# Fitting an antibody Fv to the FtsN SPOR domain

The target is the SPOR domain of Escherichia coli cell division protein FtsN: KKDERRWMVQCGSFRGAEQAETVRAQLAFEGFDSKITTNNGWNRVVIGPVKGKENADSTLNRLKMAGHTNCIRLA

The starting Fv, with heavy chain (HC) and light chain (LC) each numbered sequentially: VH: EVQLVQSGAEVKKPGSSVKVSCKASGGTESDSYVSWVRQAPGQGLEWMGVISTFFRTANYAQKFQGRVTITADESTSTAYMELSSLRSEDTAVYYCARRVFTPGGDPDFYWGQGTLVTVSS VL: NFMLTQPHSVSESPGKTVTISCTRSSGNIADLMVQWYQQRPGSAPTTVIYEDNKRPSGVPDRFSGSIDSSSNSASLTISGLKTEDEADYYCQSGDFNKLYAVFGGGTKLTVL

The two are predicted to dock like this:
Amino acid sequence: KKDERRWMVQCGSFRGAEQAETVRAQLAFEGFDSKITTNNGWNRVVIGPVKGKENADSTLNRLKMAGHTNCIRLA
Amino acid sequence: EVQLVQSGAEVKKPGSSVKVSCKASGGTESDSYVSWVRQAPGQGLEWMGVISTFFRTANYAQKFQGRVTITADESTSTAYMELSSLRSEDTAVYYCARRVFTPGGDPDFYWGQGTLVTVSS
Amino acid sequence: NFMLTQPHSVSESPGKTVTISCTRSSGNIADLMVQWYQQRPGSAPTTVIYEDNKRPSGVPDRFSGSIDSSSNSASLTISGLKTEDEADYYCQSGDFNKLYAVFGGGTKLTVL
């Protein structure tokens, strides 16, 4: 049965906004649409929402192929 | 409520290996980081390594590089730490610690009860 | 890499305030998240501060964390000290982007 939940994929937490923007720009160049969310002074690079676990896993595998191996999936 | 339950105490000979398990009860669907930390008698906490549970990407403290392997099994919600080529200096309590991310809320933090590994001839 | 240095011990009377320092040897303390752990005798550690200054659910608000870039240090402050606060306290700094952590040597807090 297919998972219909919305997942987010987080690709880093950075104290500096410039560090987060660098990652966001690189992801954009590689075809990933991401946003920066800030909470408690930490800037997080987030992709999504992505519908279903299979699509989230596919997104993570594409990120791995592009060299982004420390992203995590959030339900 | 999530609890981390570790495998029981072990007595090992020098040169052998030990594999400690850390099972999360209560389940969680979000990815987490599972760290392994040890504490020798009368000493402080020493970080050994961490694993990202989805990618199963692990990184180890330089001191343990080559002797430690950290793995995770998503189907059983269990993480493992294996330390090889044991020495008497490896006698310690080994802890797992898990940071679980929750949607829209603060992350949850859990520590296992600890596993005593005694290395003696 | 870097080291985190804590005082070996601190003591203070019930009802008073204590501050435990955690000084980073190189690089900037503010670049990485700092956690604080409490370990009572004979027990597993518990997390009392994460992300520099946030408290997990169930941790009393008399526990607070702070960062001081000028001294390149983090601090755990415990106000209204109680005898139950007698424990070892560890700071930990970690780079979640690169999956590593460094622990301070620990501080024994005695409540007299």
């Amino acid at each position: 049965k297919k998972d219909e939940r919305r997942w987010m994929v987080q690709c880093g937490s950075f104290r500096g906004a410039e560090q987060a923007e660098t990652v966001r720009a690189q992801l954009a160049f590689e075809g990933f649409d991401s946003k920066i969310t800030t909470n408690n002074g930490w800037n997080r690079v987030v992709i999504g929402p992505v519908k279903g676990k299979e699509n989230a896993d596919s997104t993570l595998n594409r990120l791995k192929m592009a060299g982004h191996t420390n992203c995590i999936r959030l339900a | 409520e999530v609890q981390l339950v570790q495998s029981g105490a072990e007595v090992k000979k020098p040169g052998s290996s030990v594999k400690v398990s850390c099972k999360a009860s209560g389940g969680t669907e979000s990815d987490s980081y599972v760290s392994w930390v040890r504490q020798a008698p009368g000493q402080g906490l020493e970080w050994m390594g961490v694993i990202s549970t989805f990618f199963r990407t692990a990184n180890y403290a330089q001191k343990f590089q080559g002797r430690v392997t950290i793995t995770a099994d998503e189907s059983t919600s269990t993480a493992y730490m294996e330390l090889s080529s044991l020495r008497s200096e490896d006698t310690a309590v080994y802890y797992c610690a898990r940071r679980v991310f929750t949607p829209g809320g603060d992350p949850d933090f859990y520590w296992g009860q600890g596993t005593l590994v005694t290395v003696s001839s | 890499n870097f080291m985190l240095t804590q005082p070996h011990s601190v003591s203070e009377s019930p009802g008073k305030t204590v501050t435990i320092s955690c000084t980073r040897s190189s690089g900037n303390i503010a670049d990485l998240m700092v956690q604080w752990y409490q370990q009572r005798p004979g027990s597993a550690p518990t997390t009392v501060i994460y992300e520099d200054n946030k408290r997990p659910s169930g941790v009393p608000d008399r526990f607070s964390g702070s960062i001081d870039s000028s001294s390149n240090s983090a601090s755990l402050t415990i106000s209204g000290l109680k005898t139950e606060d007698e424990a070892d306290y560890y700071c930990q700094s970690g780079d979640f982007n690169k999956l590593y952590a460094v622990f301070g040597g620990g501080t024994k807090l005695t409540v007299l």

All structures and outcomes here are computed predictions, and none has been confirmed by experiment.

## The heavy and light chain loops

The first candidate changes HC phenylalanine 54 to tyrosine in CDR-H2. The starting design cannot be placed reliably on the target, so the contacts of its residues are unknown. Predicted affinity stays about the same. HC Tyr54 lies against target Leu60 and Arg73 and hydrogen bonds to Asn61, without evident benefit.

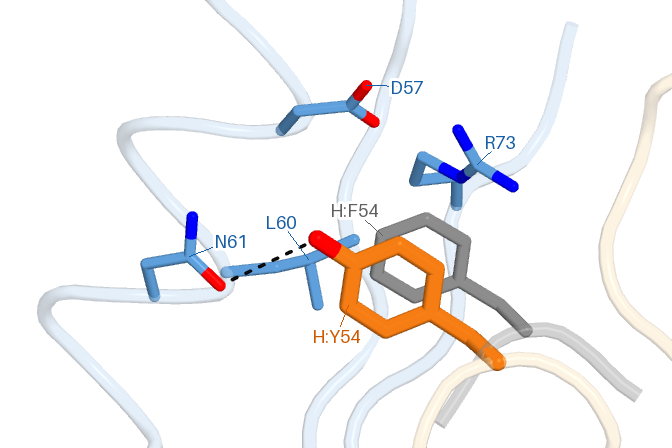
HC phenylalanine 54 (gray) to tyrosine (orange), with target Asp57, Leu60, Asn61 and Arg73 (blue). Here and below, any dashes link polar atoms that lie close in one sampled model; the discussion ignores those that don't recur across predictions.

Changing LC methionine 33 to phenylalanine in CDR-L1 gives a poorer predicted binder than the start. A rigid ring replaces a flexible chain, but the complex is too uncertain to show whether that is the cause.

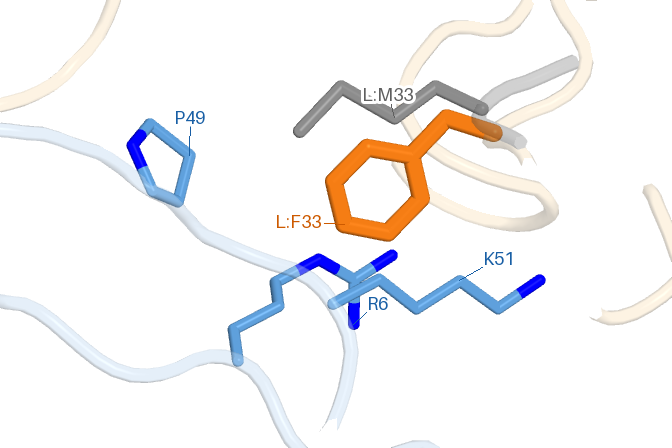
LC methionine 33 to phenylalanine near target Arg6, Pro49 and Lys51, with the old binder overlaid on the new pose.

The next candidate combines HC glutamate 29 to leucine, LC proline 56 to leucine and LC lysine 98 to arginine. Together they are expected to reduce affinity. No dependable binding mode emerges, and the loss cannot be assigned to one change.

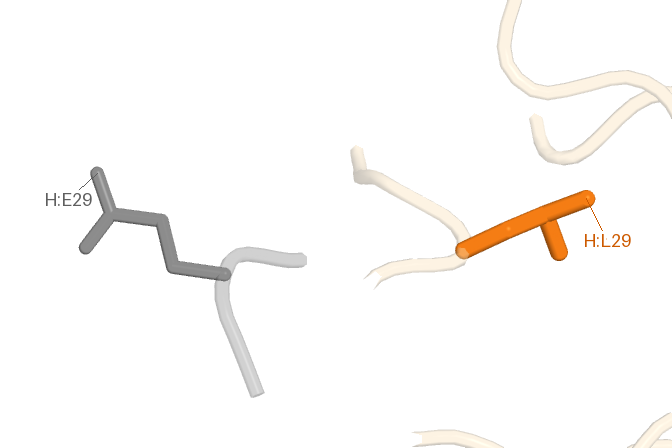
HC glutamate 29 to leucine, with the old binder overlaid on the new pose and no target residue nearby.

With LC aspartate 52 to tyrosine in CDR-L2, the Fv is a poorer predicted binder. The change removes a negative charge and adds bulk, but no trustworthy contacts distinguish these effects.

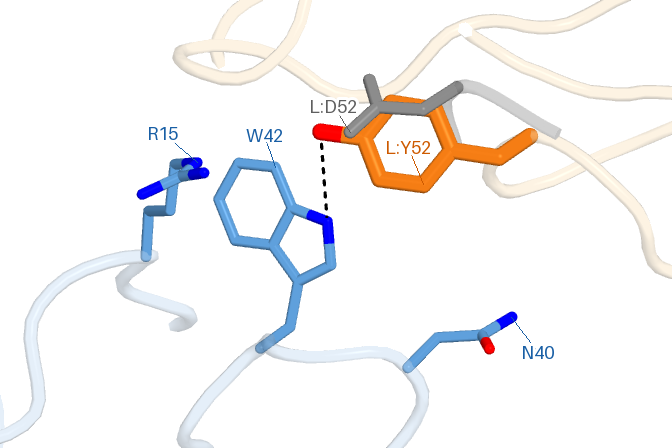
LC aspartate 52 to tyrosine, with target Arg15, Asn40 and Trp42.

Next door, LC glutamate 51 to asparagine is expected to reduce affinity. The side chain becomes shorter and neutral, and the placement of the Fv remains unresolved.

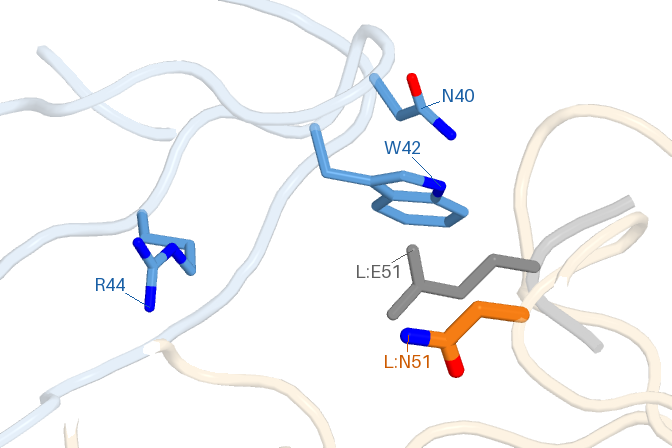
LC glutamate 51 to asparagine, with target Asn40, Trp42 and Arg44.

HC threonine 57 to glutamine, HC proline 103 to methionine and LC leucine 32 to valine are made together. Predicted binding is level with the start. HC Gln57 hydrogen bonds to target Thr69, while LC Val32 grazes target Trp42. HC Met103 rests on target Trp7, Met8 and Ala75, pairing backbones with the last. Plausible contacts evidently do not guarantee a gain.

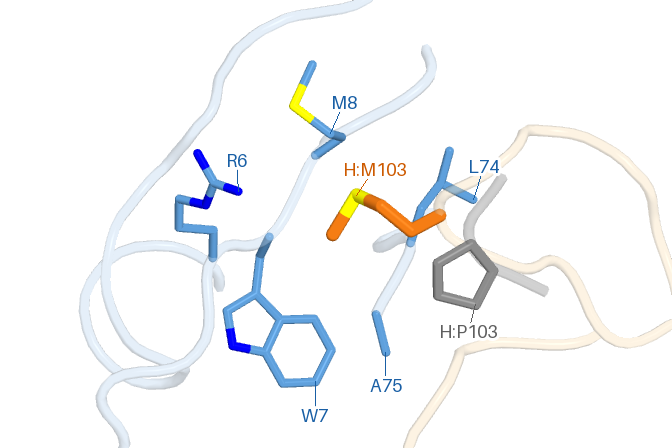
HC proline 103 to methionine, with target Trp7, Met8 and Ala75.

Pairing HC aspartate 31 to glutamate with HC phenylalanine 55 to tryptophan leaves expected affinity essentially unchanged. Both side chains grow while keeping their character, and their contacts remain uncertain.

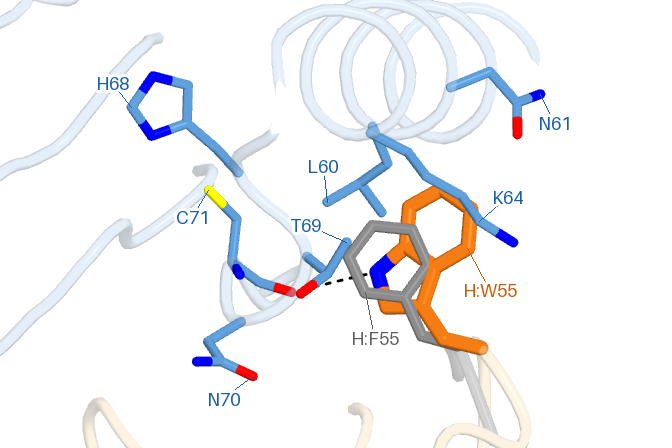
HC phenylalanine 55 to tryptophan, with target Leu60, Lys64, Thr69 and Cys71.

HC threonine 57 to valine exchanges a hydroxyl for a methyl group. This candidate is a slightly better predicted binder and becomes the best design so far. The Fv now adopts a credible pose, with HC Val57 against target Thr69. A small nonpolar side chain may suit the methyl group of that threonine.

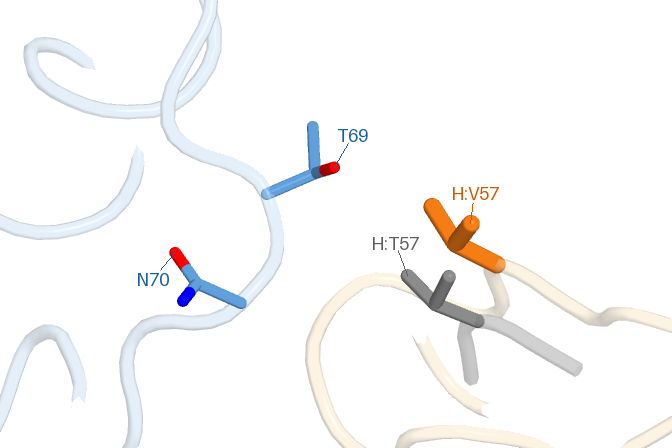
HC threonine 57 to valine, with target Thr69 and Asn70.

## Around target Asn40, Trp42 and Arg44

In this design, LC Met33 contacts target Trp42 and LC Lys54 contacts target Asn40. Changing LC methionine 33 to proline and LC lysine 54 to glutamine makes little difference to predicted affinity, and neither is kept. Both contacts persist, and the glutamine adds a hydrogen bond to target Asn40. New CDR-H3 hydrogen bonds to target Asn39 and Arg44 may be offset by losses elsewhere, including CDR-H2 packing on target Asn61 and Thr69.

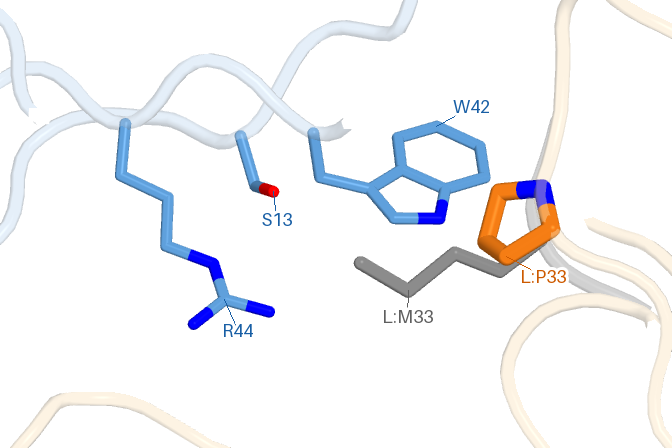
LC methionine 33 to proline, with target Ser13, Trp42 and Arg44.

Another candidate joins HC phenylalanine 101 to tryptophan with LC glutamate 51 to aspartate. The phenylalanine covers target Ile72 and Leu74. The glutamate forms a salt bridge with target Arg44, leans on Trp42 and bonds through its backbone to Asn40. The pair is expected to reduce affinity, and the pose becomes unreliable. The larger ring may fit badly, or the shorter acid may fall short of the arginine.

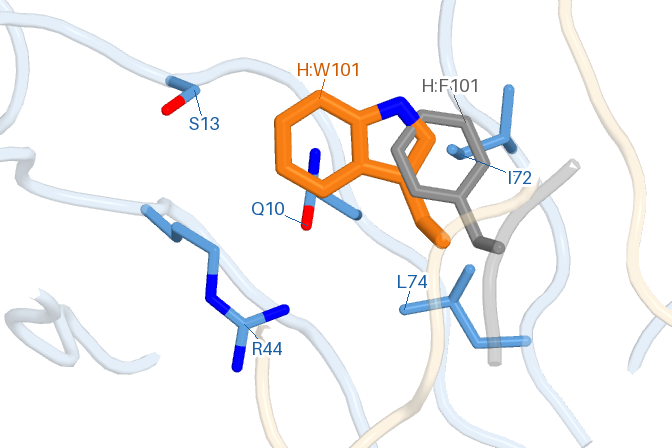
HC phenylalanine 101 to tryptophan, with target Gln10, Ile72 and Leu74.

LC leucine 32 to phenylalanine alters a residue that only brushes target Trp42, while LC glutamate 51 to tyrosine replaces the partner of target Arg44. The result is a comparable predicted binder and is not adopted. LC Phe32 remains peripheral, and LC Tyr51 keeps only the backbone bond to target Asn40. CDR-H3 gains contacts with target Asn39, Arg44 and Leu74, perhaps compensating for the salt bridge and some lost CDR-H2 packing.

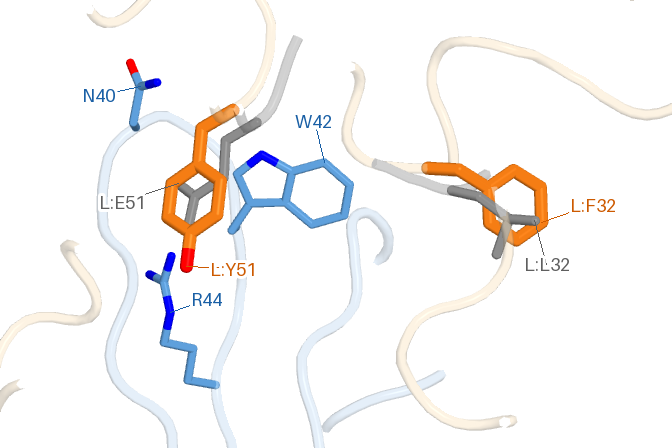
LC glutamate 51 to tyrosine and leucine 32 to phenylalanine, with target Asn40, Trp42 and Arg44.

## The target helix and the charged contacts

HC phenylalanine 54 to methionine comes with LC aspartate 31 to methionine. The ring sits against target Asp57, Leu60, Asn61 and Arg73, whereas the aspartate just reaches target Arg15 and Trp42. Expected affinity hardly moves, so the best design so far stands. HC Met54 retains target Asp57 and Leu60 on the helix, LC Met31 meets target Arg15, and HC Glu29 gains contacts including a salt bridge to target Lys53. An aromatic ring may be dispensable at HC position 54.

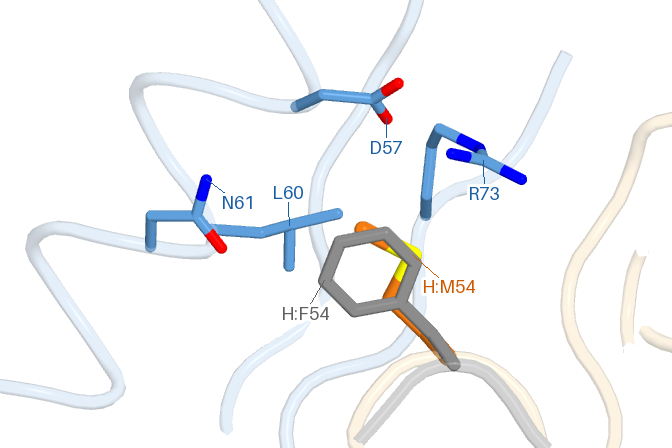
HC phenylalanine 54 to methionine, with target Asp57, Leu60, Asn61 and Arg73.

HC Phe55 nestles among target Leu60, Lys64, Thr69 and Cys71, while HC Asp106 skims target Asn39. Changing HC phenylalanine 55 to asparagine and HC aspartate 106 to leucine yields a poorer predicted binder with no settled pose. A small amide probably cannot replace the ring's broad nonpolar contact, although the leucine may also contribute.

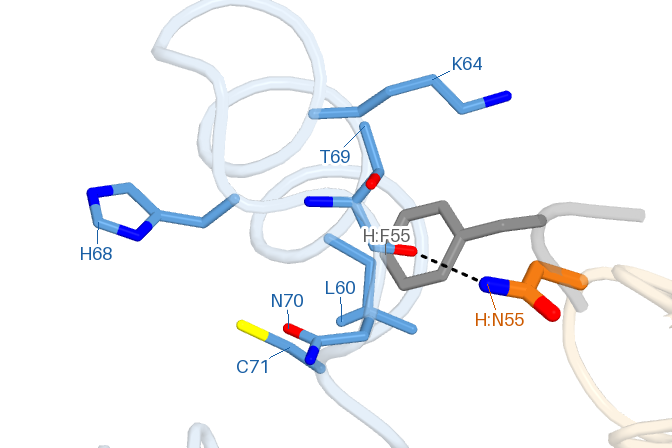
HC phenylalanine 55 to asparagine, with target Leu60, Lys64, Thr69 and Cys71.

HC glutamate 29 to leucine removes a salt bridge with target Arg5, and HC phenylalanine 54 to tyrosine adds a hydroxyl to the ring on the helix. The combination is expected to reduce affinity. Its geometry is too doubtful to explain why, and the tyrosine alone is neutral in the starting design.

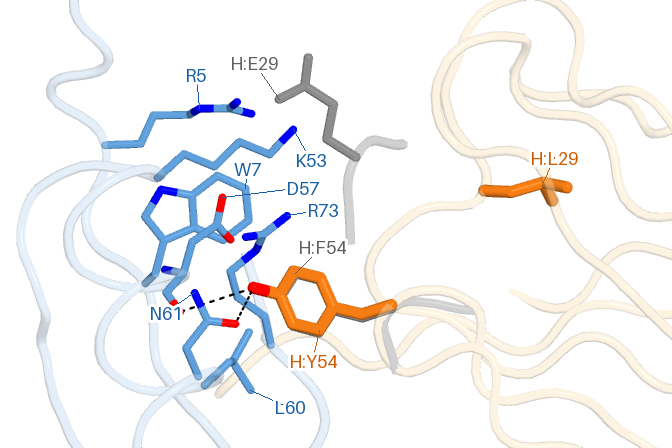
HC phenylalanine 54 to tyrosine and glutamate 29 to leucine, with target Arg5, Lys53, Leu60 and Asn61.

LC glutamate 51 to leucine, made alone, replaces the acid facing target Asn40, Trp42 and Arg44. This is a far poorer predicted binder, and the defined pose is lost. A wholly nonpolar side chain probably suits this site badly. Charge seems only part of the explanation: tyrosine is tolerated in one combination, whereas candidates with the shorter asparagine or aspartate fare worse. Reach and a polar tip may both matter.

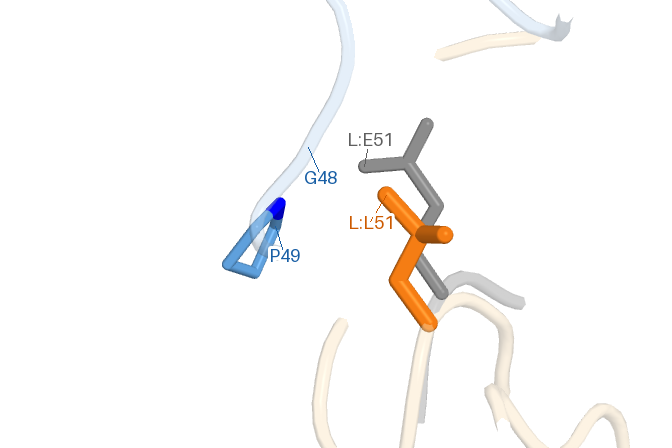
LC glutamate 51 to leucine near target Gly48 and Pro49, with the old binder overlaid on the new pose.

## Target Asn39 and the C-terminal segment

HC glutamate 29 to leucine, again removing the partner of target Arg5, now accompanies HC glycine 104 to asparagine, at a residue in faint contact with target Asn39. The pair is expected to enhance affinity slightly, and both changes are carried forward. Neither new residue touches the target consistently. HC Phe101 gains a hydrogen bond between its backbone and that of target Ala75, while HC Asp31 and Phe54 lose contacts around target Arg73. The benefit may be indirect, through loop shape.

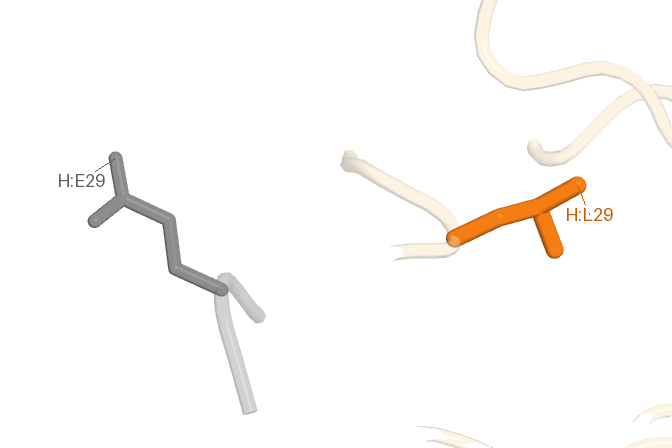
HC glutamate 29 to leucine, with the old binder overlaid on the new pose and no target residue within range.

HC arginine 99 to threonine, HC threonine 102 to tryptophan and LC lysine 54 to glutamine follow together. The arginine has no stable target contact, HC Thr102 lightly touches target Leu74 and Ala75, and the lysine lies on target Asn40. The candidate is a far better predicted binder and becomes the best design so far.

HC Trp102 now covers target Ala75, while HC Thr99 still has no lasting partner. LC Gln54 and Glu51 hydrogen bond to target Asn40, and HC Asp106 to target Asn39. Fuller packing at the terminus and better pairing with these amides could both help. No change can take sole credit, and the same glutamine brings no net gain when paired with LC Pro33.

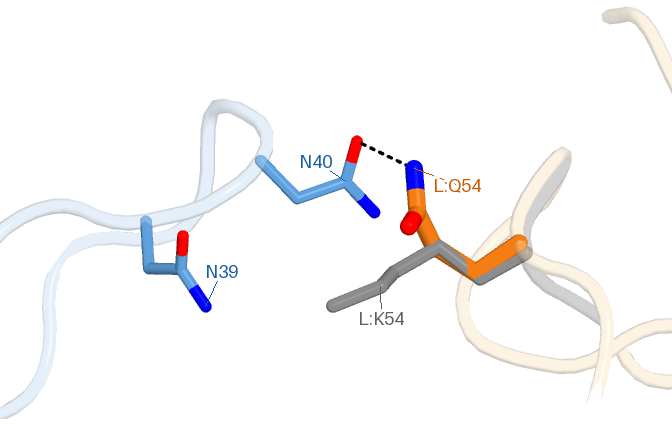
LC lysine 54 to glutamine, with target Asn39 and Asn40.

The next changes are HC tyrosine 33 to phenylalanine and HC serine 52 to asparagine. The tyrosine rests on target Ile72 and bonds to the backbone of Asn70, while the serine scarcely reaches target Thr69. The pair is expected to enhance affinity and is kept. HC Phe33 preserves the Ile72 contact, and HC Asn52 hydrogen bonds to the target backbone at Thr69 and Cys71. The longer amide, both donor and acceptor, plausibly outweighs the lost hydroxyl bond and the lost contact between HC Phe54 and target Asn61.

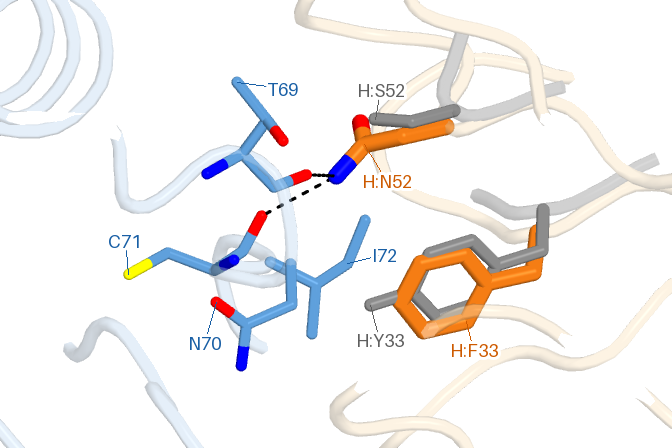
HC tyrosine 33 to phenylalanine and serine 52 to asparagine, with target Thr69, Asn70, Cys71 and Ile72.

HC asparagine 104 to glycine and LC alanine 30 to glycine alter residues whose backbones now hydrogen bond to target Asn39 and Arg15, respectively. This candidate is probably a poorer predicted binder and is set aside. Both bonds disappear, leaving LC Gly30 grazing target Arg15 and Trp42, although HC Pro103 gains contact with target Leu74. Glycine's flexibility may leave the loops less well positioned.

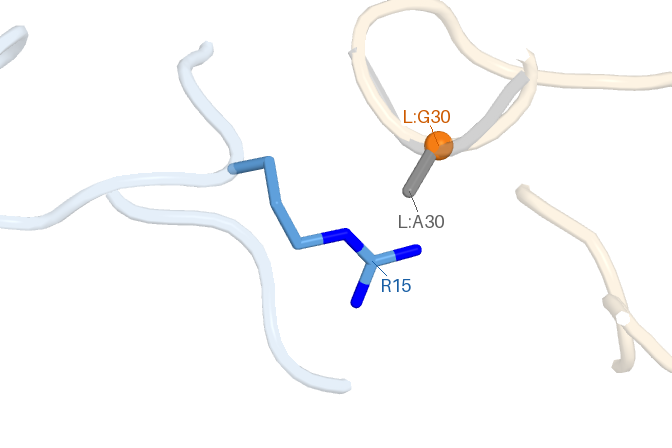
LC alanine 30 to glycine, with target Arg15.

## The whole interface

The best design overall carries HC Leu29, Phe33, Asn52, Val57, Thr99, Trp102 and Asn104, with LC Gln54. It is a far better predicted binder than the start, and its interface is modelled with moderate confidence.

Its sequence: VH: EVQLVQSGAEVKKPGSSVKVSCKASGGTLSDSFVSWVRQAPGQGLEWMGVINTFFRVANYAQKFQGRVTITADESTSTAYMELSSLRSEDTAVYYCARTVFWPNGDPDFYWGQGTLVTVSS VL: NFMLTQPHSVSESPGKTVTISCTRSSGNIADLMVQWYQQRPGSAPTTVIYEDNQRPSGVPDRFSGSIDSSSNSASLTISGLKTEDEADYYCQSGDFNKLYAVFGGGTKLTVL

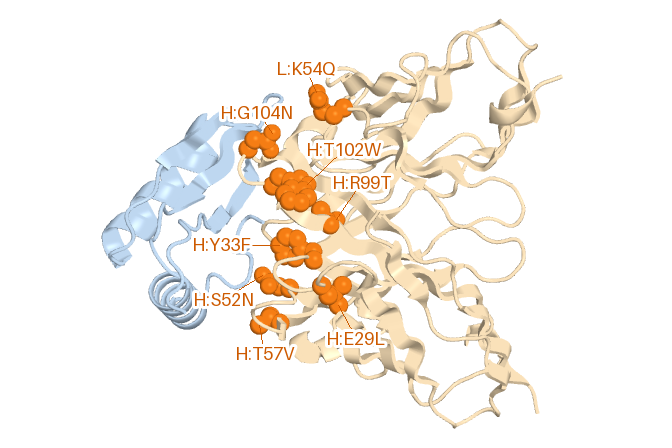
The final complex, with the target pale blue, the binder pale orange and side chains that differ from the start as orange spheres.

Against the target helix and the segment beyond it, the predictions favor nonpolar side chains: HC Phe54 and Phe55 on target Leu60, HC Val57 on target Thr69, HC Phe33 on target Ile72, and HC Trp102 and Pro103 on target Ala75. They also favor partners for the target backbone, notably the amide of HC Asn52 at target Thr69 and Cys71.

Around target Asn39 and Asn40, the preference is for polar groups such as HC Asp106 and LC Gln54, with LC Met33 resting on nearby target Trp42. Acids meet the arginines: LC Glu51 pairs with target Arg44, LC Asp52 with target Arg15, and HC Asp31 with target Arg73.

The predictions disfavor leucine or a short side chain at LC position 51, phenylalanine at LC 33 and tyrosine at LC 52. Less firmly, because the changes come in pairs, they argue against a small polar residue at HC 55 and glycines at HC 104 and LC 30.